# Antibody variants against a SnoaL-like protein

One leucine, on a strand of a SnoaL-like domain-containing protein from Bacteroidota, meets both chains of the antibody Fv examined here. Around it lie acidic residues, loops and a helical patch bearing aromatic side chains. Every structure and binding outcome below is a computed prediction, not an assay result.

Target: METMNLPEVVSELVKAQNRHDSIVYANCFAETAVVVDEGQTYNGRTEIERWIKNANENYKIIMKPVRYTETGLTGVLSAEVSGSFDGSPLVLHYHLVFIDGFIQSLKVSI

Starting design: VH: EVTLKESGPALVKPTQTLTLTCTFSGFSLSDGYFQAGWIRQPPGKALEWLANIDVDDNKDYNPSLKNRLTISKDTSKNQVVLTMTNMDPVDTATYYCARVLYGLLIVWGQGTMVTVSS VL: DIQMTQSPSSLSASVGDRVTITCLASEDIDRYLAWYQQKPGKAPKLLIYAADNLQSGVPSRFSGSGSGTDYTLTISSLQPEDFATYYCQQVYTTPYTFGGGTKVEIK

The two are predicted to dock like this:
């Protein structure tokens, strides 16, 4: 099994993603956090929870980290994302901003 | 397997409105997240992006086409539709629809040739 | 609009040759670049995304590199099935413009 040195909250996010646990996933985010994915914006834990729950229900997403880099309070997780969507697998970049051990901002891009 | 098929007229007269339909198979436009787009290619020339539409009905258009384009979707028919007004012989091209994911054209239709002439 | 300048416009090469195609963006596109392969009479096919990631099913002889404004597609050992026209596209901002294409022909 491959191990990567991730911040604790990022490691928890990946585990929650792969268990399809939308509540634990959303709890990795600060109360006021923002997610931007495919041009859509999700504000706060409630919207983030609904977003990831819907994605998991539709596509059964599995996330395999391949690289993590960090600069100050920001990080970029590169992961191979697979699921029941056409074009799977796809390498995506998760641009993270941290506050107090929580994710304050996530932007998903190629 | 997701496949896309373009349909519409092969011949259009100048000034007429072109309507092209892209029918999705193996993927439902009402399920989950999707984005689709249209691209054209004049004979022997480069590809040109025309428009995108997503699941929430957000639309992007190539501004060079002077508001001649309308993209829409009909989820009950599993179709995406492109309308282009005031056709001109320079609009002669093969028209492709594509499935879009994070801006990438991941699956293309076979294309449909549209000729604009008197 | 971001202009994509692709070079060369055409080249002739032999099977086994290393082929390099370049794509220059008129402004920084932050690796939001895709490469497509198009064979005569067919729709394009995605080869590479985000400058250097191979799409699933694409042979490992294809590779991409670059950042900022300068991007490169390389075929390390050209095969008969690689004779095609190649297009870059920026997906950074609308309109999502393509390069002019590079036709790779058999020598």
């Amino acid at each position: 099994m491959e191990t990567m040195n991730l911040p604790e909250v990022v490691s928890e996010l990946v585990k929650a993603q792969n268990r399809h646990d939308s509540i634990v996933y959303a709890n990795c985010f600060a109360e006021t956090a923002v997610v931007v994915d495919e041009g859509q914006t999700y504000n706060g834990r409630t919207e983030i929870e609904r977003w990831i729950k819907n994605a998991n229900e539709n596509y059964k997403i599995i996330m395999k980290p391949v690289r993590y880099t960090e600069t100050g309070l920001t990080g970029v997780l590169s992961a191979e994302v697979s699921g029941s969507f056409d074009g799977s697998p796809l390498v995506l970049h998760y641009h993270l901003v941290f506050i107090d051990g929580f994710i304050q901002s996530l932007k998903v891009s190629i | 397997e997701v496949t896309l098929k373009e349909s519409g007229p092969a011949l259009v007269k100048p000034t007429q409105t072109l309507t092209l339909t892209c029918t999705f198979s193996g993927f439902s436009l009402s399920d989950g997240y999707f984005q689709a787009g249209w691209i054209r290619q004049p004979p022997g020339k480069a590809l040109e992006w025309l428009a995108n539409i997503d699941v929430d009905d957000n639309k992007d258009y190539n501004p060079s086409l002077k508001n001649r384009l309308t993209i829409s979707k009909d989820t009950s028919k599993n179709q995406v539709v492109l309308t282009m007004t005031n056709m001109d012989p320079v609009d002669t091209a093969t028209y492709y629809c594509a499935r879009v994911l994070y801006g990438l054209l991941i699956v293309w239709g076979q294309g449909t040739m549209v000729t604009v002439s008197s | 609009d971001i202009q994509m300048t692709q070079s060369p416009s055409s080249l002739s090469a032999s099977v086994g040759d290393r082929v390099t195609i370049t794509c220059l963006a008129s402004e920084d596109i932050d690796r939001y670049l895709a490469w497509y392969q198009q064979k005569p009479g067919k729709a394009p096919k995605l080869l590479i995304y985000a400058a250097d990631n191979l799409q699933s099913g694409v042979p490992s002889r294809f590779s991409g590199s670059g950042s900022g404004t300068d991007y490169t597609l390389t075929i390390s050992s050209l095969q008969p099935e690689d004779f095609a026209t190649y297009y870059c596209q920026q997906v950074y901002t609308t309109p999502y413009t393509f390069g002019g294409g590079t036709k790779v022909e058999i020598k």

Antibody residues are labelled heavy or light, and the rest belong to the target. Numbering runs sequentially along each chain. Each variant is made from, and compared with, the best design so far, called the incumbent.

## Light Asn53Tyr

Light Asn53, in CDR-L2, only grazes Val91. Can a tyrosine variant out-bind the incumbent?

No, it is predicted to tie, so asparagine stays. Tyrosine rests against Val91 and His93, but the added contact brings no evident benefit.

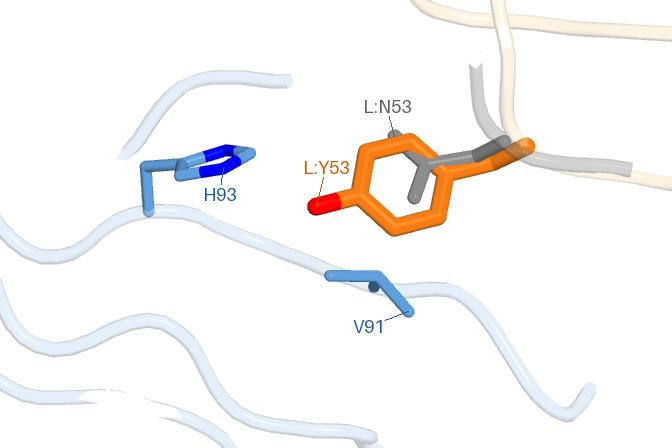
Light Asn53Tyr beside Val91 and His93, with the old side chain gray, the new one orange and target residues blue. In every panel, a dashed line is a polar contact in that particular model; the text counts only contacts that most of the models share.

## Light Tyr32Thr

Light Tyr32, in CDR-L1, hydrogen-bonds to Ser109 and leans on Ile110. What does threonine do to binding?

It leaves predicted binding about the same and is not adopted. Threonine loses the bond but still meets Ile110, while heavy Asp56 adds contact with Gln40. The Ser109 bond seems dispensable.

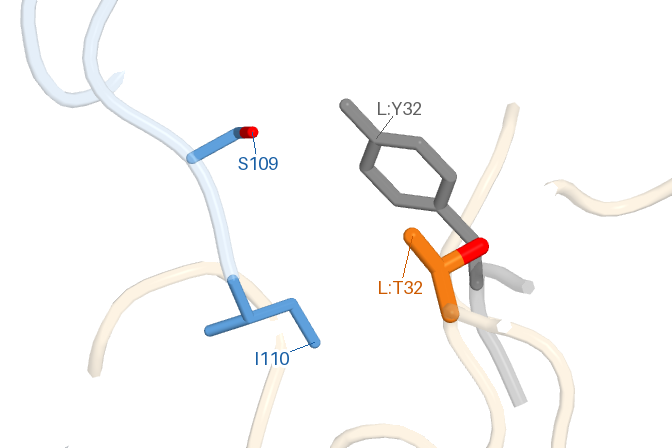
Light Tyr32Thr with target Ser109 and Ile110.

## Heavy Gly32Ile

Heavy Gly32, in CDR-H1, brushes the helical residues Asn58 and Tyr59. How does isoleucine affect recognition of the target?

Modelled recognition improves, and this variant becomes the incumbent. Isoleucine only skims Gln40, Tyr42, Trp51 and Asn54. Tyr59 now hydrogen-bonds to heavy Asp31 instead of the heavy Tyr33 backbone, and heavy Asp56 settles against Gln40. Replacing flexible glycine may help by reshaping the loop.

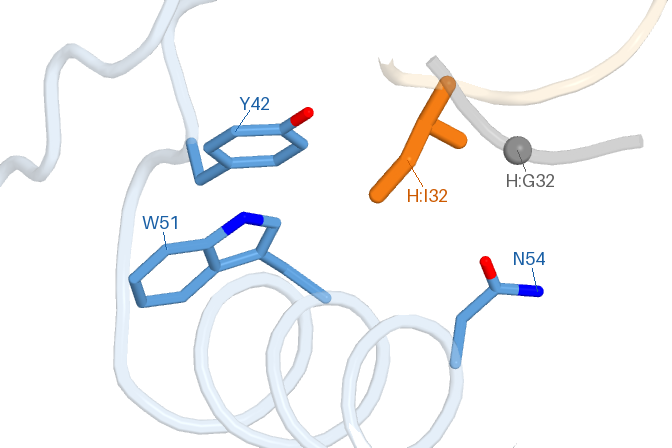
Heavy Gly32Ile near Tyr42, Trp51 and Asn54, with the old binder laid onto the new pose.

## Light Gln55Phe

Light Gln55, in CDR-L2, scarcely reaches Gly87 and Leu90. Is phenylalanine tolerated without loss of affinity?

Yes, and predicted affinity even improves greatly, so the mutation is carried forward. The ring lies against Gly87 and Leu90, and light Ser56 gains a hydrogen bond to the Ser88 backbone. A flat, nonpolar side chain probably suits the surface left open by glycine.

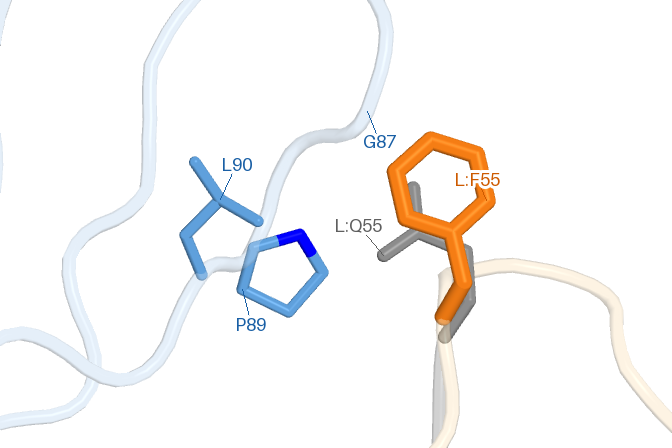
Light Gln55Phe with target Gly87, Pro89 and Leu90.

## Light Phe55Asp

Light Phe55 now covers Gly87 and Leu90. Is exchanging it for aspartate harmful or helpful?

Harmful, the prediction suggests, so phenylalanine remains. Aspartate finds no lasting contact and the light Ser56 bond disappears, although heavy Tyr102 gains contact with Leu90. Like glutamine, aspartate seems too polar for this patch.

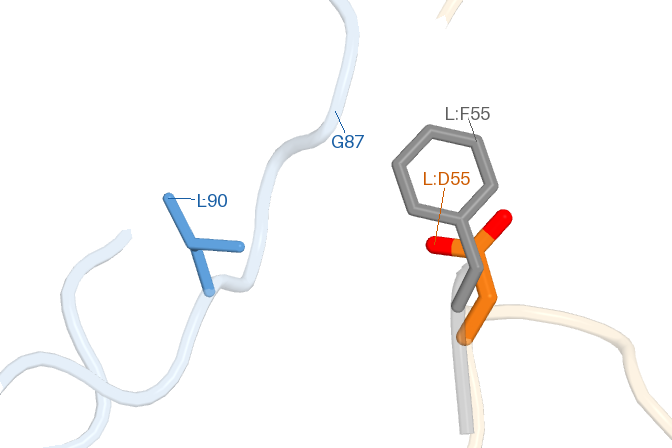
Light Phe55Asp with target Gly87 and Leu90.

## Light Tyr49His

Light Tyr49, a framework residue, presses on Leu90 and hydrogen-bonds to the Val91 backbone. Can a histidine variant out-bind the incumbent?

No, it is predicted to fall far short and is dropped. No reliable pose emerges, so its contacts are unknown. The shorter histidine may be unable to reach the strand as tyrosine's hydroxyl does.

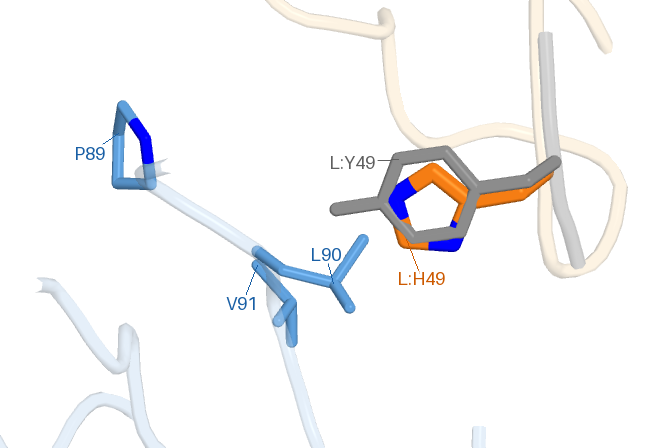
Light Tyr49His with target Pro89, Leu90 and Val91.

## Light Ser56Thr

Light Ser56, in CDR-L2, touches Gly87 and hydrogen-bonds to the Ser88 backbone. What does threonine do to binding?

Computed binding is essentially unchanged, and serine stays. Threonine preserves both interactions, plausibly because it also carries a hydroxyl. Elsewhere, Leu90 trades contact with light Phe55 for heavy Tyr102, and heavy Tyr33 loses a bond to Trp51.

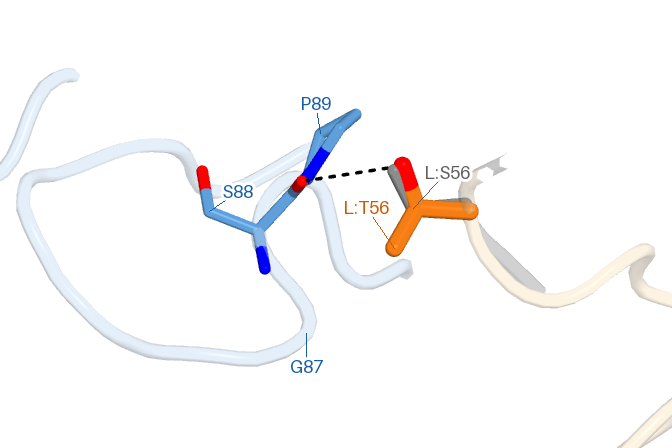
Light Ser56Thr with target Gly87, Ser88 and Pro89.

## Light Tyr49Trp

Light Tyr49 still holds Leu90 and the Val91 backbone. How does the larger tryptophan affect recognition?

Predicted recognition suffers badly, so tyrosine is retained. The pose is too uncertain to interpret, but aromatic character alone appears insufficient: tryptophan, like histidine, lacks tyrosine's hydroxyl.

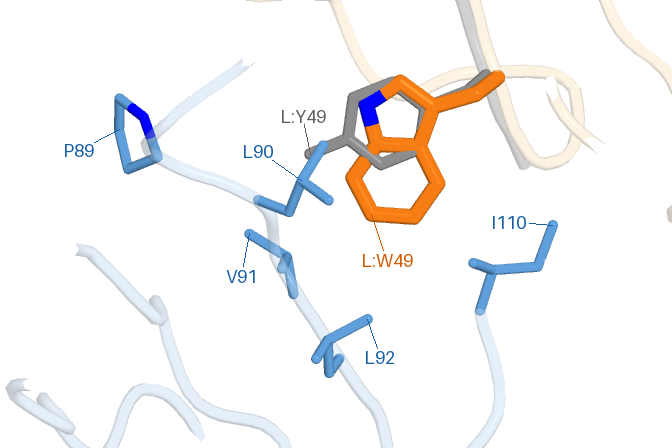
Light Tyr49Trp with target Pro89, Leu90, Val91, Leu92 and Ile110.

## Heavy Leu101Asn

Heavy Leu101, in CDR-H3, nestles against Phe85 and Leu90. Is asparagine tolerated without loss of affinity?

No, predicted affinity drops, and leucine stays. Asparagine hydrogen-bonds to Glu38 but gives up both hydrophobic contacts, apparently a poor exchange.

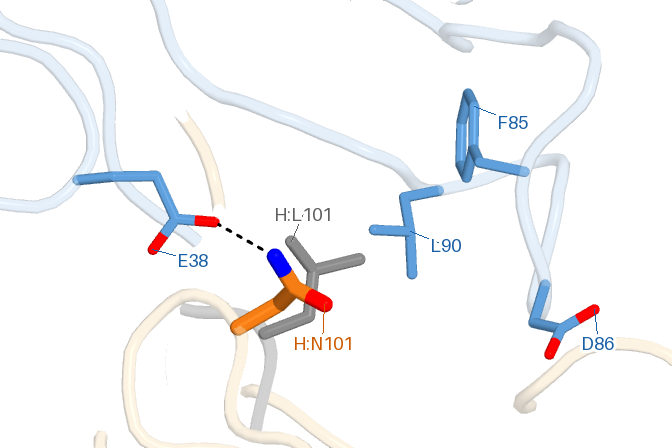
Heavy Leu101Asn with target Glu38, Phe85, Asp86 and Leu90.

## Heavy Asp31Asn

Heavy Asp31, in CDR-H1, lies against Tyr59 and hydrogen-bonds to it. Is neutral asparagine harmful or helpful?

Apparently harmful in the model, so the incumbent stands. The bond survives, but the packing does not. Heavy Tyr33 also gains contact with Ala55 while losing its Asp37 packing and Trp51 bond, so part of the cost may be indirect.

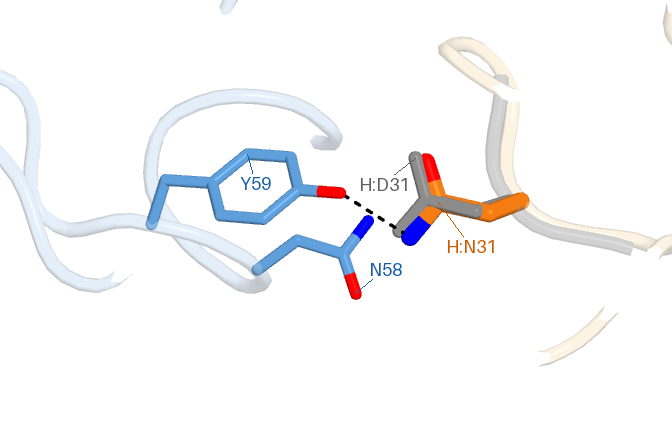
Heavy Asp31Asn with target Asn58 and Tyr59.

## Heavy Tyr33His

In the incumbent, heavy Tyr33 of CDR-H1 hydrogen-bonds to Asp37 and Trp51 and contacts Asp37, Glu38 and Tyr59. Can a histidine variant bind better?

No, it falls short in the prediction and is set aside. Histidine bonds to Glu38 and touches Glu38 and Tyr59, but loses Asp37 and Trp51. Also gone are the bonds from heavy Asp56 to Gln40 and the heavy Tyr102 backbone to Glu38, and light Phe55's contact with Leu90. Bridging strand and helix probably takes tyrosine's length.

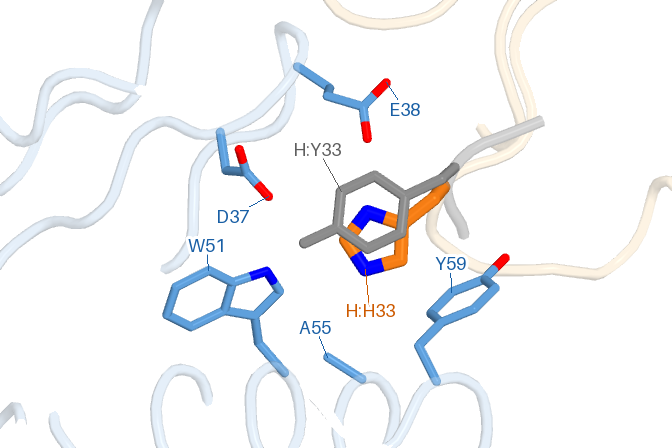
Heavy Tyr33His with target Asp37, Glu38, Trp51, Ala55 and Tyr59.

## Heavy Asp56Asn

Heavy Asp56, in CDR-H2, hydrogen-bonds to Gln40. What does asparagine do to binding?

It enhances predicted binding, giving a new incumbent. Asparagine also bonds to Gln40, so contacts do not explain the gain. Removing a negative charge might ease repulsion from Asp37 and Glu38.

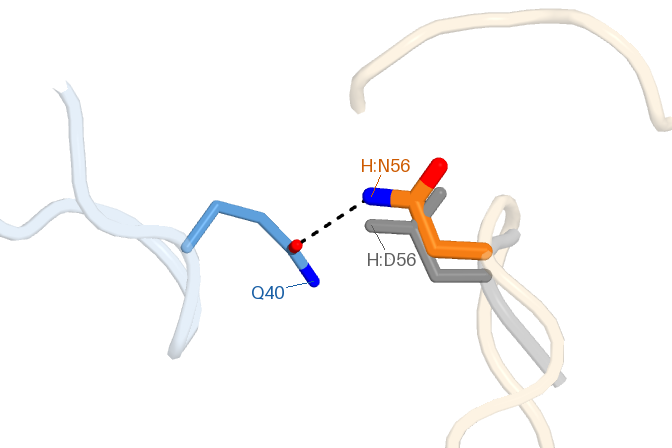
Heavy Asp56Asn with target Gln40.

## Light Tyr49Ile

Light Tyr49 now touches Ile110 as well as Leu90, and still bonds to the Val91 backbone. How does isoleucine affect recognition?

Modelled recognition suffers greatly, and tyrosine stays. Isoleucine keeps both nonpolar contacts but loses the hydrogen bond. Together with histidine and tryptophan, it points to the importance of a well-placed hydroxyl.

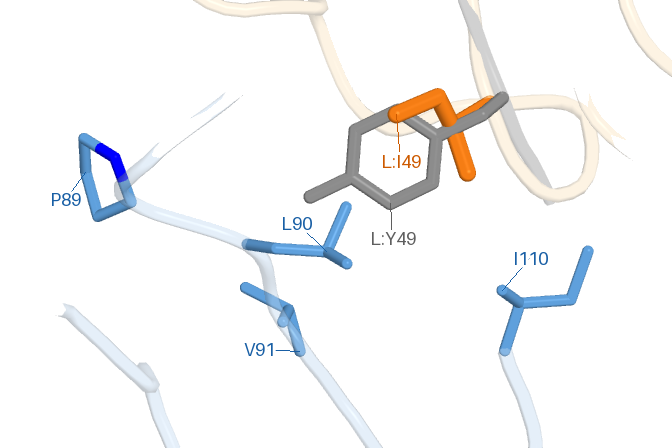
Light Tyr49Ile with target Pro89, Leu90, Val91 and Ile110.

## Heavy Gln35Tyr

Heavy Gln35, in CDR-H1, makes only glancing contact with Glu38. Is tyrosine tolerated without loss of affinity?

Yes, with predicted affinity about the same, though the mutation is not kept. Tyrosine hardly engages Glu38 either, suggesting a peripheral position.

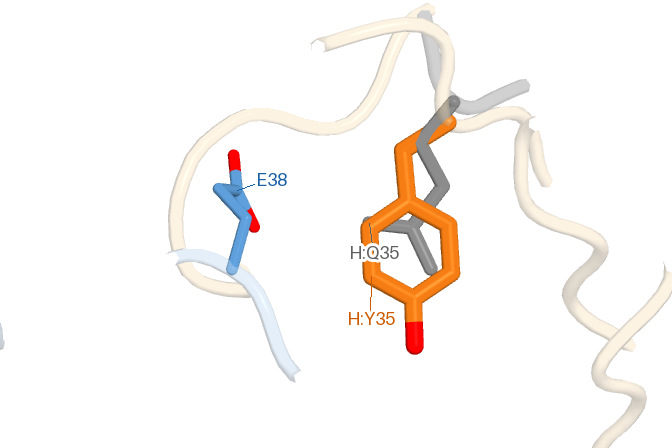
Heavy Gln35Tyr with target Glu38.

## Heavy Asn58Thr

Heavy Asn58, in CDR-H2, just brushes Gln40. Is threonine harmful or helpful?

Neither, by this prediction, so the incumbent remains. Threonine makes no stable target contact, and there is probably little here to lose.

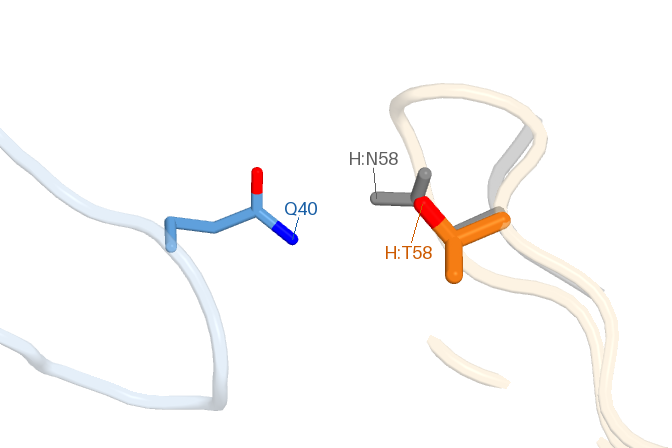
Heavy Asn58Thr with target Gln40.

## Heavy Gly32Ile, light Gln55Phe and heavy Asp56Asn together

The best design overall carries these three mutations and is predicted to bind far better than the start.

Final design: VH: EVTLKESGPALVKPTQTLTLTCTFSGFSLSDIYFQAGWIRQPPGKALEWLANIDVNDNKDYNPSLKNRLTISKDTSKNQVVLTMTNMDPVDTATYYCARVLYGLLIVWGQGTMVTVSS VL: DIQMTQSPSSLSASVGDRVTITCLASEDIDRYLAWYQQKPGKAPKLLIYAADNLFSGVPSRFSGSGSGTDYTLTISSLQPEDFATYYCQQVYTTPYTFGGGTKVEIK

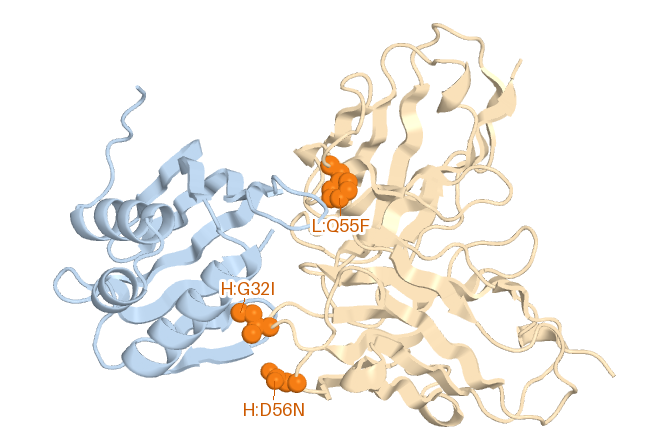
The final complex, with the target pale blue, the binder pale orange and side chains that differ from the start as orange spheres.

## What this target wants

Around Leu90, the predictions favor nonpolar cover combined with hydrogen bonds to the target backbone: tyrosine at light 49, phenylalanine at light 55, serine or threonine at light 56, and leucine at heavy 101. Heavy Tyr102 also makes broad contact, but no variant tests it.

Toward the helical patch and Gln40, they favor aspartate at heavy 31, isoleucine over glycine at heavy 32, tyrosine at heavy 33, and asparagine over aspartate at heavy 56.

They argue most strongly against replacing light Tyr49, and also against polar side chains at light 55 or heavy 101. Swapping aspartate for asparagine is no general remedy, since it helps at heavy 56 and hurts at heavy 31. The mutations tried at light 32, light 53, heavy 35 and heavy 58 make little predicted difference.